Student: The target is the CRISPR system Cms protein Csm2 from Chloroflexota: MSRINLNAIVVQGDAATLVAEAEELGKQLVQQRLSTSQIRNIFGTVRRIEMNWPERPQDEAERQRVTKSQRELLLLKPKMAYQAKRERGRGVGMLTDVLSEAIDLVGKDRTKFQHFVDFFEAILAYHKAHGGN

The starting binder is an antibody Fv: VH: QVQLVQSGAEVKKPGASVKVSCKASGYTFILVYVNWVRQATGQGLEWMGWIQLVLGITGYAQKFQGRVTMTRNTSISTAYMELSSLRSEDTAVYYCARREYSSPAYGLYYWGQGTTVTVSS VL: QSVLTQPPSVSAAPGQKVTISCSGSSSNSLGGGVSWYQQLPGTAPKLLIYDNNKRPSGIPDRFSGSKSGTSATLGITGLQTGDEADYYCGTRDPNSPRGKVFGGGTKLTVL

Modelled complex:
Amino acid sequence: MSRINLNAIVVQGDAATLVAEAEELGKQLVQQRLSTSQIRNIFGTVRRIEMNWPERPQDEAERQRVTKSQRELLLLKPKMAYQAKRERGRGVGMLTDVLSEAIDLVGKDRTKFQHFVDFFEAILAYHKAHGGN
Amino acid sequence: QVQLVQSGAEVKKPGASVKVSCKASGYTFILVYVNWVRQATGQGLEWMGWIQLVLGITGYAQKFQGRVTMTRNTSISTAYMELSSLRSEDTAVYYCARREYSSPAYGLYYWGQGTTVTVSS
Amino acid sequence: QSVLTQPPSVSAAPGQKVTISCSGSSSNSLGGGVSWYQQLPGTAPKLLIYDNNKRPSGIPDRFSGSKSGTSATLGITGLQTGDEADYYCGTRDPNSPRGKVFGGGTKLTVL
Repeated sequence: MSRINLNAIVVQGDAATLVAEAEELGKQLVQQRLSTSQIRNIFGTVRRIEMNWPERPQDEAERQRVTKSQRELLLLKPKMAYQAKRERGRGVGMLTDVLSEAIDLVGKDRTKFQHFVDFFEAILAYHKAHGGN
Repeated sequence: QVQLVQSGAEVKKPGASVKVSCKASGYTFILVYVNWVRQATGQGLEWMGWIQLVLGITGYAQKFQGRVTMTRNTSISTAYMELSSLRSEDTAVYYCARREYSSPAYGLYYWGQGTTVTVSS
Repeated sequence: QSVLTQPPSVSAAPGQKVTISCSGSSSNSLGGGVSWYQQLPGTAPKLLIYDNNKRPSGIPDRFSGSKSGTSATLGITGLQTGDEADYYCGTRDPNSPRGKVFGGGTKLTVL
């Protein structure tokens, strides 16, 4: 199976690559019978981080929120690995392996974080569009 | 070219509900958020909430929690906003709108023509 | 939902420049980027400025935006009678993912 071009998606913000790779992964997750309930708390955590991550930090308090937000994102990696180990089937692990690798590319860059959020959401949207729960 | 077309004007009595539709046409990105914004006569713009057209997930302004329901029909690219327990102060023009791109930094670039809802006894 | 503060009205003569301010609060520093909308009478709002200072395609460069601290400004030069409209600022709602808040609006009169 070809590796997903995460540099194009997260670092470069290439929308065409995001769409193509998200659709392919979404279809595979339907085949693996991923349920969105299995990753609901992961997605919810990402949405909370998105809400709290300043886009244009202007003072020290906002810069500290960036540092805190990046920390929360990195700590999602071990939580995803643990959940993948406990869930039945390969769908959760397939998704969380990709997301974990994408997280490593984000750093403290709010734009790269937005590309990551868009990719995660697109995967779920294509999963639903192709008949997933 | 993206176009948002809304349903026609509604006249309702207090206590009723209204459901406004917003059909999107033209090119659309998979991550489409349809926002609903209302404007009472002589008043400012008031954001009500959004629905993600494909996933059906929603986010509502606190003021409208419990009274607003946003739904969609993806096969016809249409979003809906239903407001219940109508009062005279809900008389307004209701707009659907969306960003050109997914980033929260973008403003609402595409607007429907507006739907006038009149609540009177 | 919190309202961003704008002056209720401004006026200037044709050909002149006007600025319209938009102030955040302790709960909204405008860190999500500021957008500006023009609403001509009887029409839907039209996006003029997004992300503090960027213009969508088709918006003339006599419309400009800037942000400093928790305050944003829309500048309009070369005023025309057709610019007479209501103007709204908008930004991210800090209490809702991808939510929006708007200013109370400013009526521009071109005399």

Where do they meet?

Tutor: Heavy-chain loops cover the target's helical stretch from Gln114 to Lys128, including acidic Asp118 and Glu121. The light chain faces target Arg47, Glu50, Met51 and a loop carrying Glu55, Arg56 and Gln58. All structures and binding effects here are computed, not measured. I label antibody residues heavy or light, numbered sequentially along each chain.

Student: What happens with light G31D and G32K together?

Tutor: Predicted affinity is about the same, so the starting design remains our reference, the best so far. Both glycines only brush the target loop. Light Asp31 forms a salt bridge with target Arg65 but sits near negatively charged Glu62, while light Lys32 hydrogen-bonds to the target backbone at Met51 and Trp53 and rests against Glu55. Repulsion may offset the added bonds.

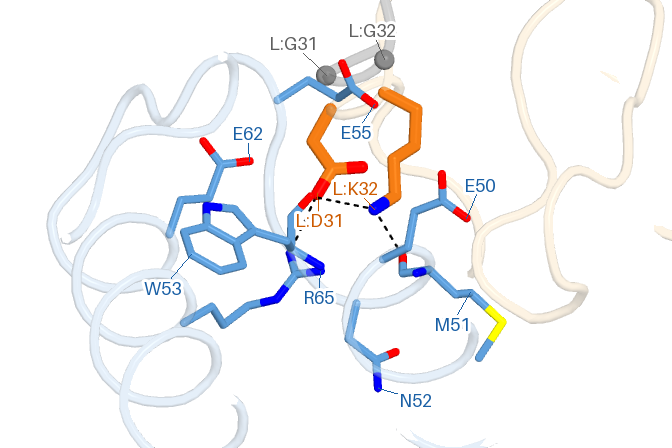
Light G31D and G32K near target Met51, Trp53, Glu62 and Arg65, with old side chains gray, new ones orange and target residues blue. Dashes in these pictures mark polar contacts in a single prediction; some don't hold up in repeat predictions, and the text doesn't count them.

Student: What about heavy Y33Q?

Tutor: That is a large predicted loss. Heavy Tyr33, in CDR-H1, hydrogen-bonds to target Arg47 and Glu121 and lies against the latter. With glutamine, the antibody cannot be placed reliably. An amide can form hydrogen bonds too, but probably cannot replace the reach and packing of tyrosine.

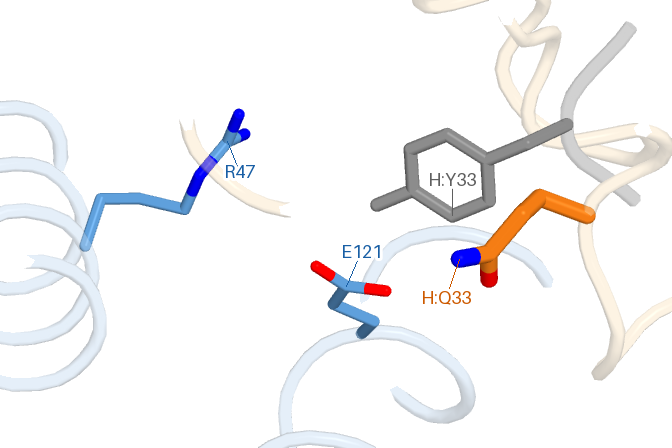
Heavy Y33Q beside target Arg47 and Glu121.

Student: And heavy L55F?

Tutor: The modelled interface deteriorates sharply. Heavy Leu55, in CDR-H2, nestles against target Leu124 and Ala125, whereas the mutant has no dependable binding arrangement. Both side chains are hydrophobic, so the larger, flat ring may simply fit this helix poorly.

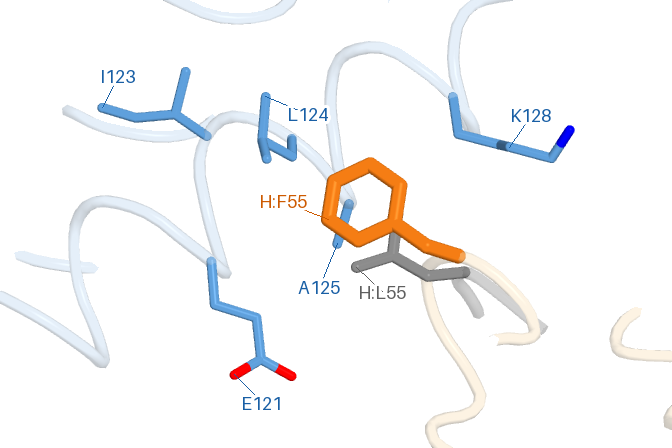
Heavy L55F with target Leu124, Ala125 and Lys128.

Student: How does light G32D fare?

Tutor: It gives a predicted gain and becomes the reference. Where glycine in CDR-L1 hardly reaches target Glu55, aspartate packs against it and hydrogen-bonds to its backbone, which may explain how one acid suits another. Elsewhere, light Ser29 now meets target Gln58, while heavy Gln52 loses its bond to target Glu121.

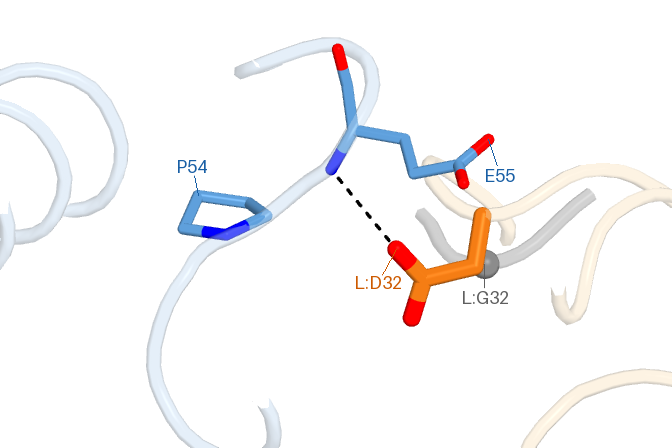
Light G32D beside target Pro54 and Glu55.

Student: Suppose we add heavy Y33F and S102A?

Tutor: Predicted affinity is lower. Each mutation removes a hydroxyl that bonds to an acid: heavy Phe33 only grazes target Glu121, and heavy Ala102, in CDR-H3, lets go of target Asp118. Heavy Thr58 gains a backbone bond to target Arg47, but CDR-L1 loses hydrogen bonds. Either missing hydroxyl could be responsible.

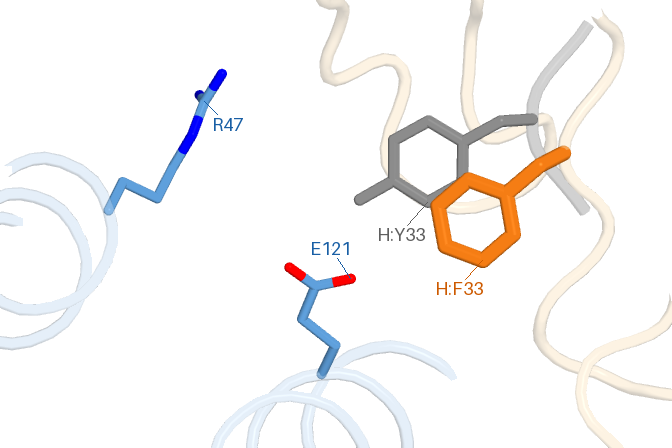
Heavy Y33F with target Arg47 and Glu121.

Student: What if heavy L55F comes with light N95H?

Tutor: The predicted loss is large. Light Asn95, in CDR-L3, only skims target Met51, and the double mutant's placement is too uncertain to describe new contacts. Heavy L55F alone already does similar damage, so we learn little about the histidine.

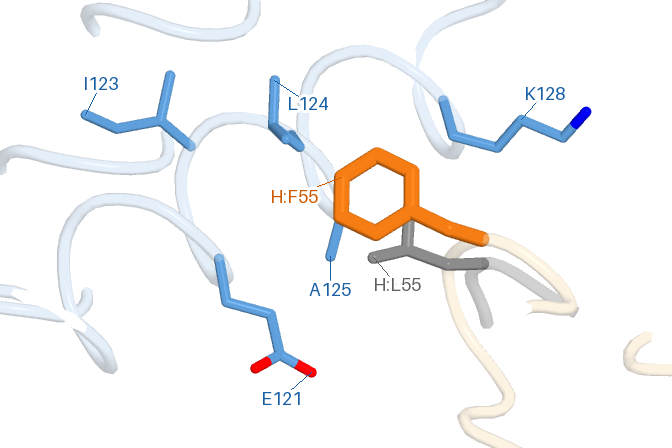
Heavy L55F near target Glu121, Leu124 and Ala125.

Student: What does light P97Q do?

Tutor: The modelled interface improves, and the reference now carries this mutation alongside light G32D. In CDR-L3, proline leans on target Met51. Glutamine instead lies along target Arg47 and hydrogen-bonds to its backbone and to Glu50. A longer side chain ending in an amide seems to use polar groups that proline leaves untouched.

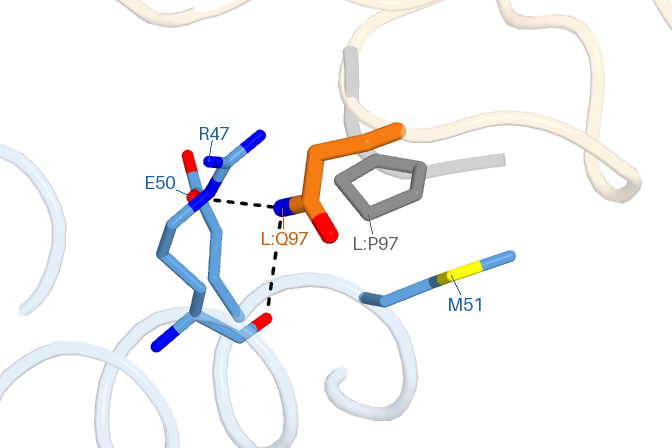
Light P97Q with target Arg47, Glu50 and Met51.

Student: And heavy F29L?

Tutor: Predicted affinity is essentially unchanged, and the reference stays. Heavy Phe29, in CDR-H1, touches target Leu18 and Val19, while leucine finds no lasting partner. Meanwhile heavy Gln52 regains its bond to target Glu121, and light Lys54 approaches the similarly charged target Arg56. The ring's packing appears dispensable or compensated.

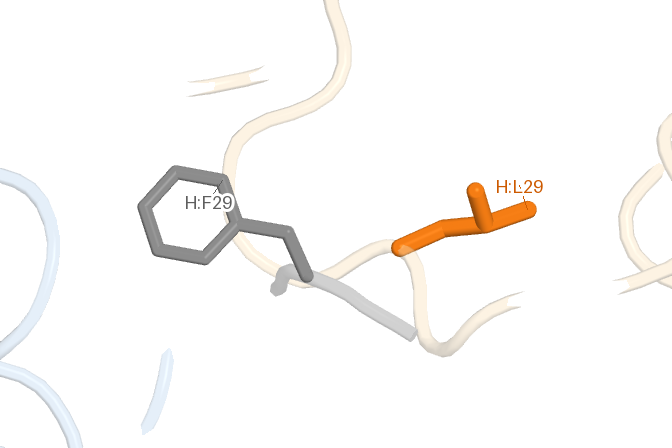
A close-up of heavy F29L.

Student: How about heavy S103P with light G33V?

Tutor: Together they give a predicted loss. Light Val33 packs against target Glu55 and Arg56, where glycine scarcely made contact, but heavy Pro103 gives up serine's contact with target Gln114. Heavy Ser102 also loses its bond to target Asp118, and light Ser29 parts from target Gln58 and Glu62. Proline may distort CDR-H3, or valine may shift CDR-L1; this design cannot separate the two.

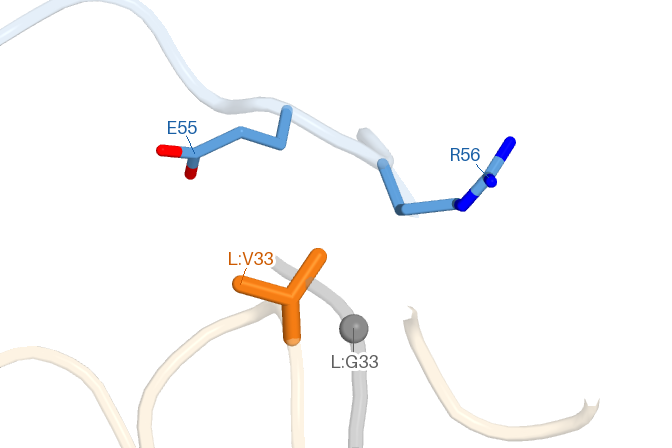
Light G33V beside target Glu55 and Arg56.

Student: What comes of heavy Q52R?

Tutor: Predicted affinity is far lower. In the reference, heavy Gln52 of CDR-H2 only lightly touches target Glu121 and Ala125. Arginine might be expected to pair with that glutamate, yet no credible complex emerges. Crowding is possible, but the contacts do not settle it.

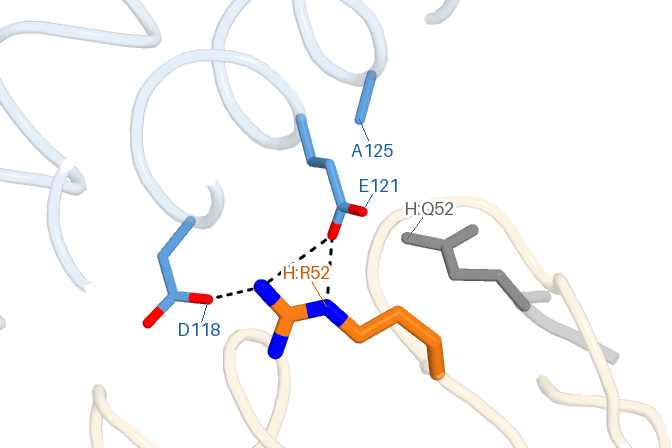
Heavy Q52R near target Asp118, Glu121 and Ala125.

Student: And heavy L55D?

Tutor: It causes a large predicted loss. Heavy Leu55 now sits against target Glu121, Leu124, Ala125 and Lys128, and aspartate leaves the binding geometry unresolved. It would bring a charge beside hydrophobic residues and another acid. Taken with phenylalanine, this suggests that both leucine's shape and its nonpolar character matter.

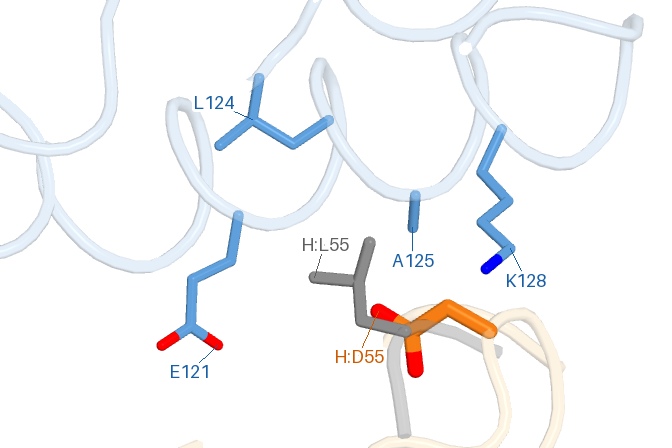
Heavy L55D with target Glu121, Leu124, Ala125 and Lys128.

Student: What about heavy I57R plus light R98K?

Tutor: The modelled interface deteriorates severely, with no trustworthy placement. In the reference, heavy Ile57 packs against target Phe43, and light Arg98 forms salt bridges with target Glu50 and Glu121. One mutation puts charge at a hydrophobic contact; the other keeps the charge but removes the broad guanidinium group that can span both acids. Either or both may be to blame.

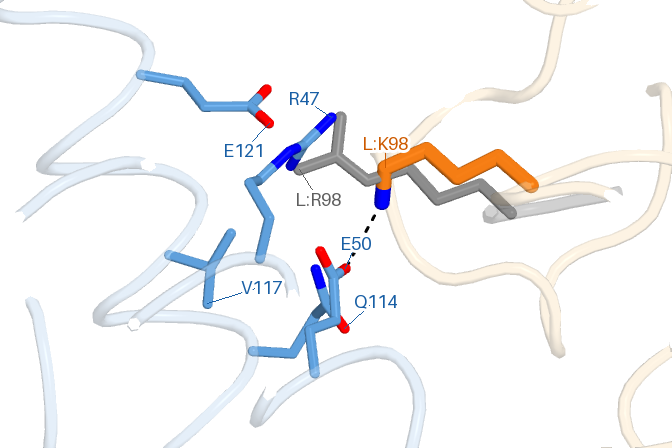
Light R98K near target Arg47, Glu50 and Glu121.

Student: How does light G33A do?

Tutor: Predicted affinity is lower. Like glycine, alanine makes only glancing contact with the target loop. Light Arg92 gains a salt bridge to target Glu55 but nears positive Arg110. Light Ser29 loses its contacts with target Gln58 and Glu62, and light Gly31 its backbone bond to target Arg56. The valine design also loses those serine contacts, so CDR-L1 may need glycine here for its shape.

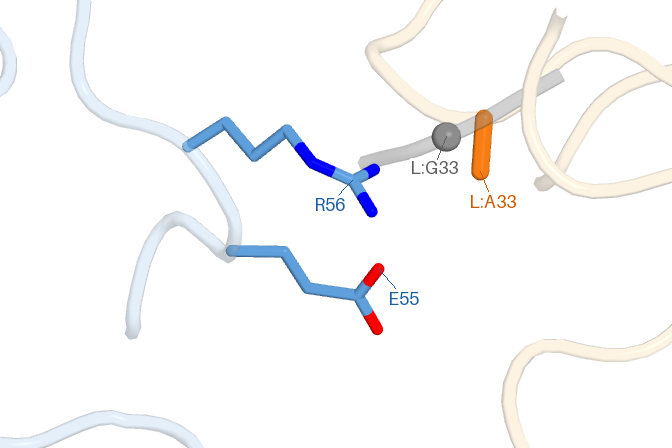
Light G33A beside target Glu55 and Arg56.

Student: Suppose heavy F29L is combined with light Q97P?

Tutor: A large predicted loss follows. Heavy Leu29 again leaves target Leu18 and Val19, and light Pro97 trades the bonds to target Arg47 and Glu50 for contact with Met51. Since heavy F29L alone is neutral, losing the glutamine is the likelier cause, though the mutations may compound each other.

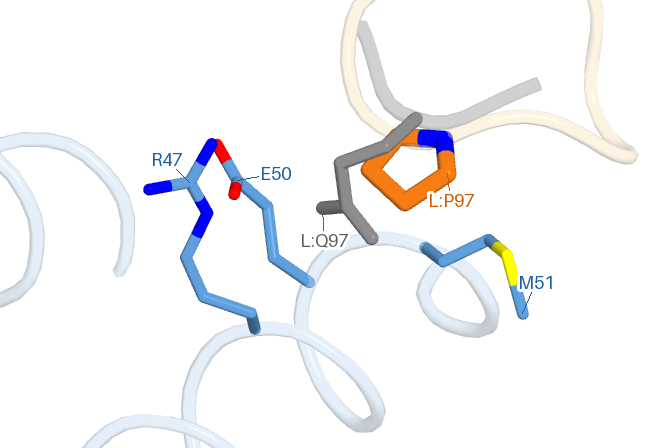
Light Q97P with target Arg47, Glu50 and Met51.

Student: And heavy Y33V?

Tutor: The modelled interface deteriorates. Valine keeps neither tyrosine's bond nor its packing with target Glu121. Heavy Leu55 also loses contact with target Lys128, and light Lys67 its bond to target Gln58. Every replacement here lacks the ring-mounted hydroxyl, a plausible common cause, although the contacts do not explain why glutamine costs more than valine.

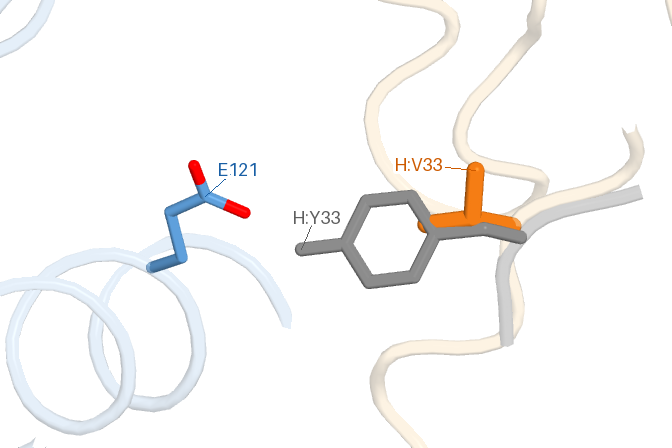
Heavy Y33V beside target Glu121.

Student: What happens with light D32G and N52Y?

Tutor: Predicted affinity is higher, making this the reference. Restoring light Gly32 gives up the bond to the backbone of target Glu55. In CDR-L2, however, light Tyr52 lies against target Arg56, which asparagine barely reaches. Aromatic rings pair well with arginine, so this may outweigh the lost bond, but no design tests the tyrosine alone.

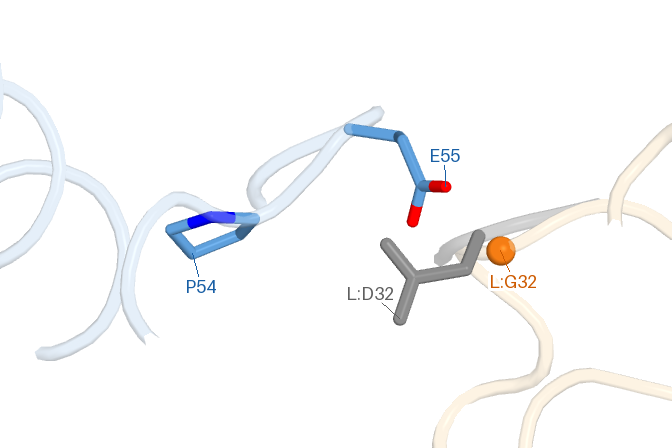
Light D32G beside target Pro54 and Glu55.

Student: Which design is best overall?

Tutor: That one, with a large predicted gain over the start and a confidently modelled interface. It differs from the start only by light N52Y and P97Q: VH: QVQLVQSGAEVKKPGASVKVSCKASGYTFILVYVNWVRQATGQGLEWMGWIQLVLGITGYAQKFQGRVTMTRNTSISTAYMELSSLRSEDTAVYYCARREYSSPAYGLYYWGQGTTVTVSS VL: QSVLTQPPSVSAAPGQKVTISCSGSSSNSLGGGVSWYQQLPGTAPKLLIYDYNKRPSGIPDRFSGSKSGTSATLGITGLQTGDEADYYCGTRDPNSQRGKVFGGGTKLTVL

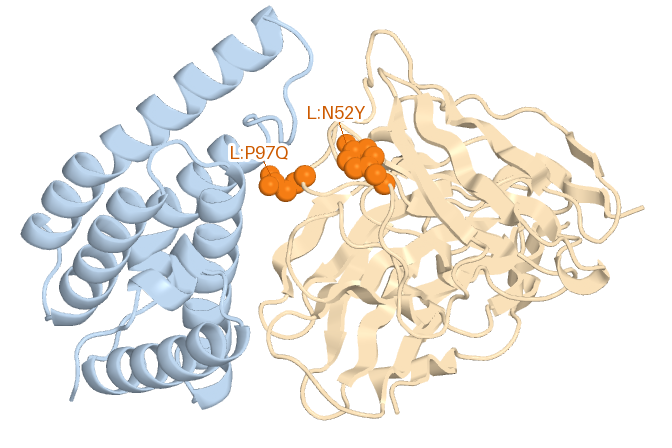
The final complex, with the target pale blue, the binder pale orange and the side chains of light N52Y and P97Q as orange spheres.

Student: So what does this target want from a binder?

Tutor: The predictions favor well-placed partners for its acids: hydroxyls from heavy Tyr33 and Ser102 for target Glu121 and Asp118, and light Arg98 between target Glu50 and Glu121. They favor aliphatic packing, with heavy Leu55 on target Leu124 and Ala125 and heavy Ile57 on target Phe43. They also favor light Gln97's amide at target Arg47 and Glu50, and probably light Tyr52's ring on target Arg56. Support is firmest for heavy Tyr33, heavy Leu55 and light Gln97, since the others change only in pairs. The predictions argue against replacing heavy Tyr33, putting phenylalanine or aspartate at heavy 55 or arginine at heavy 52, and enlarging light Gly33.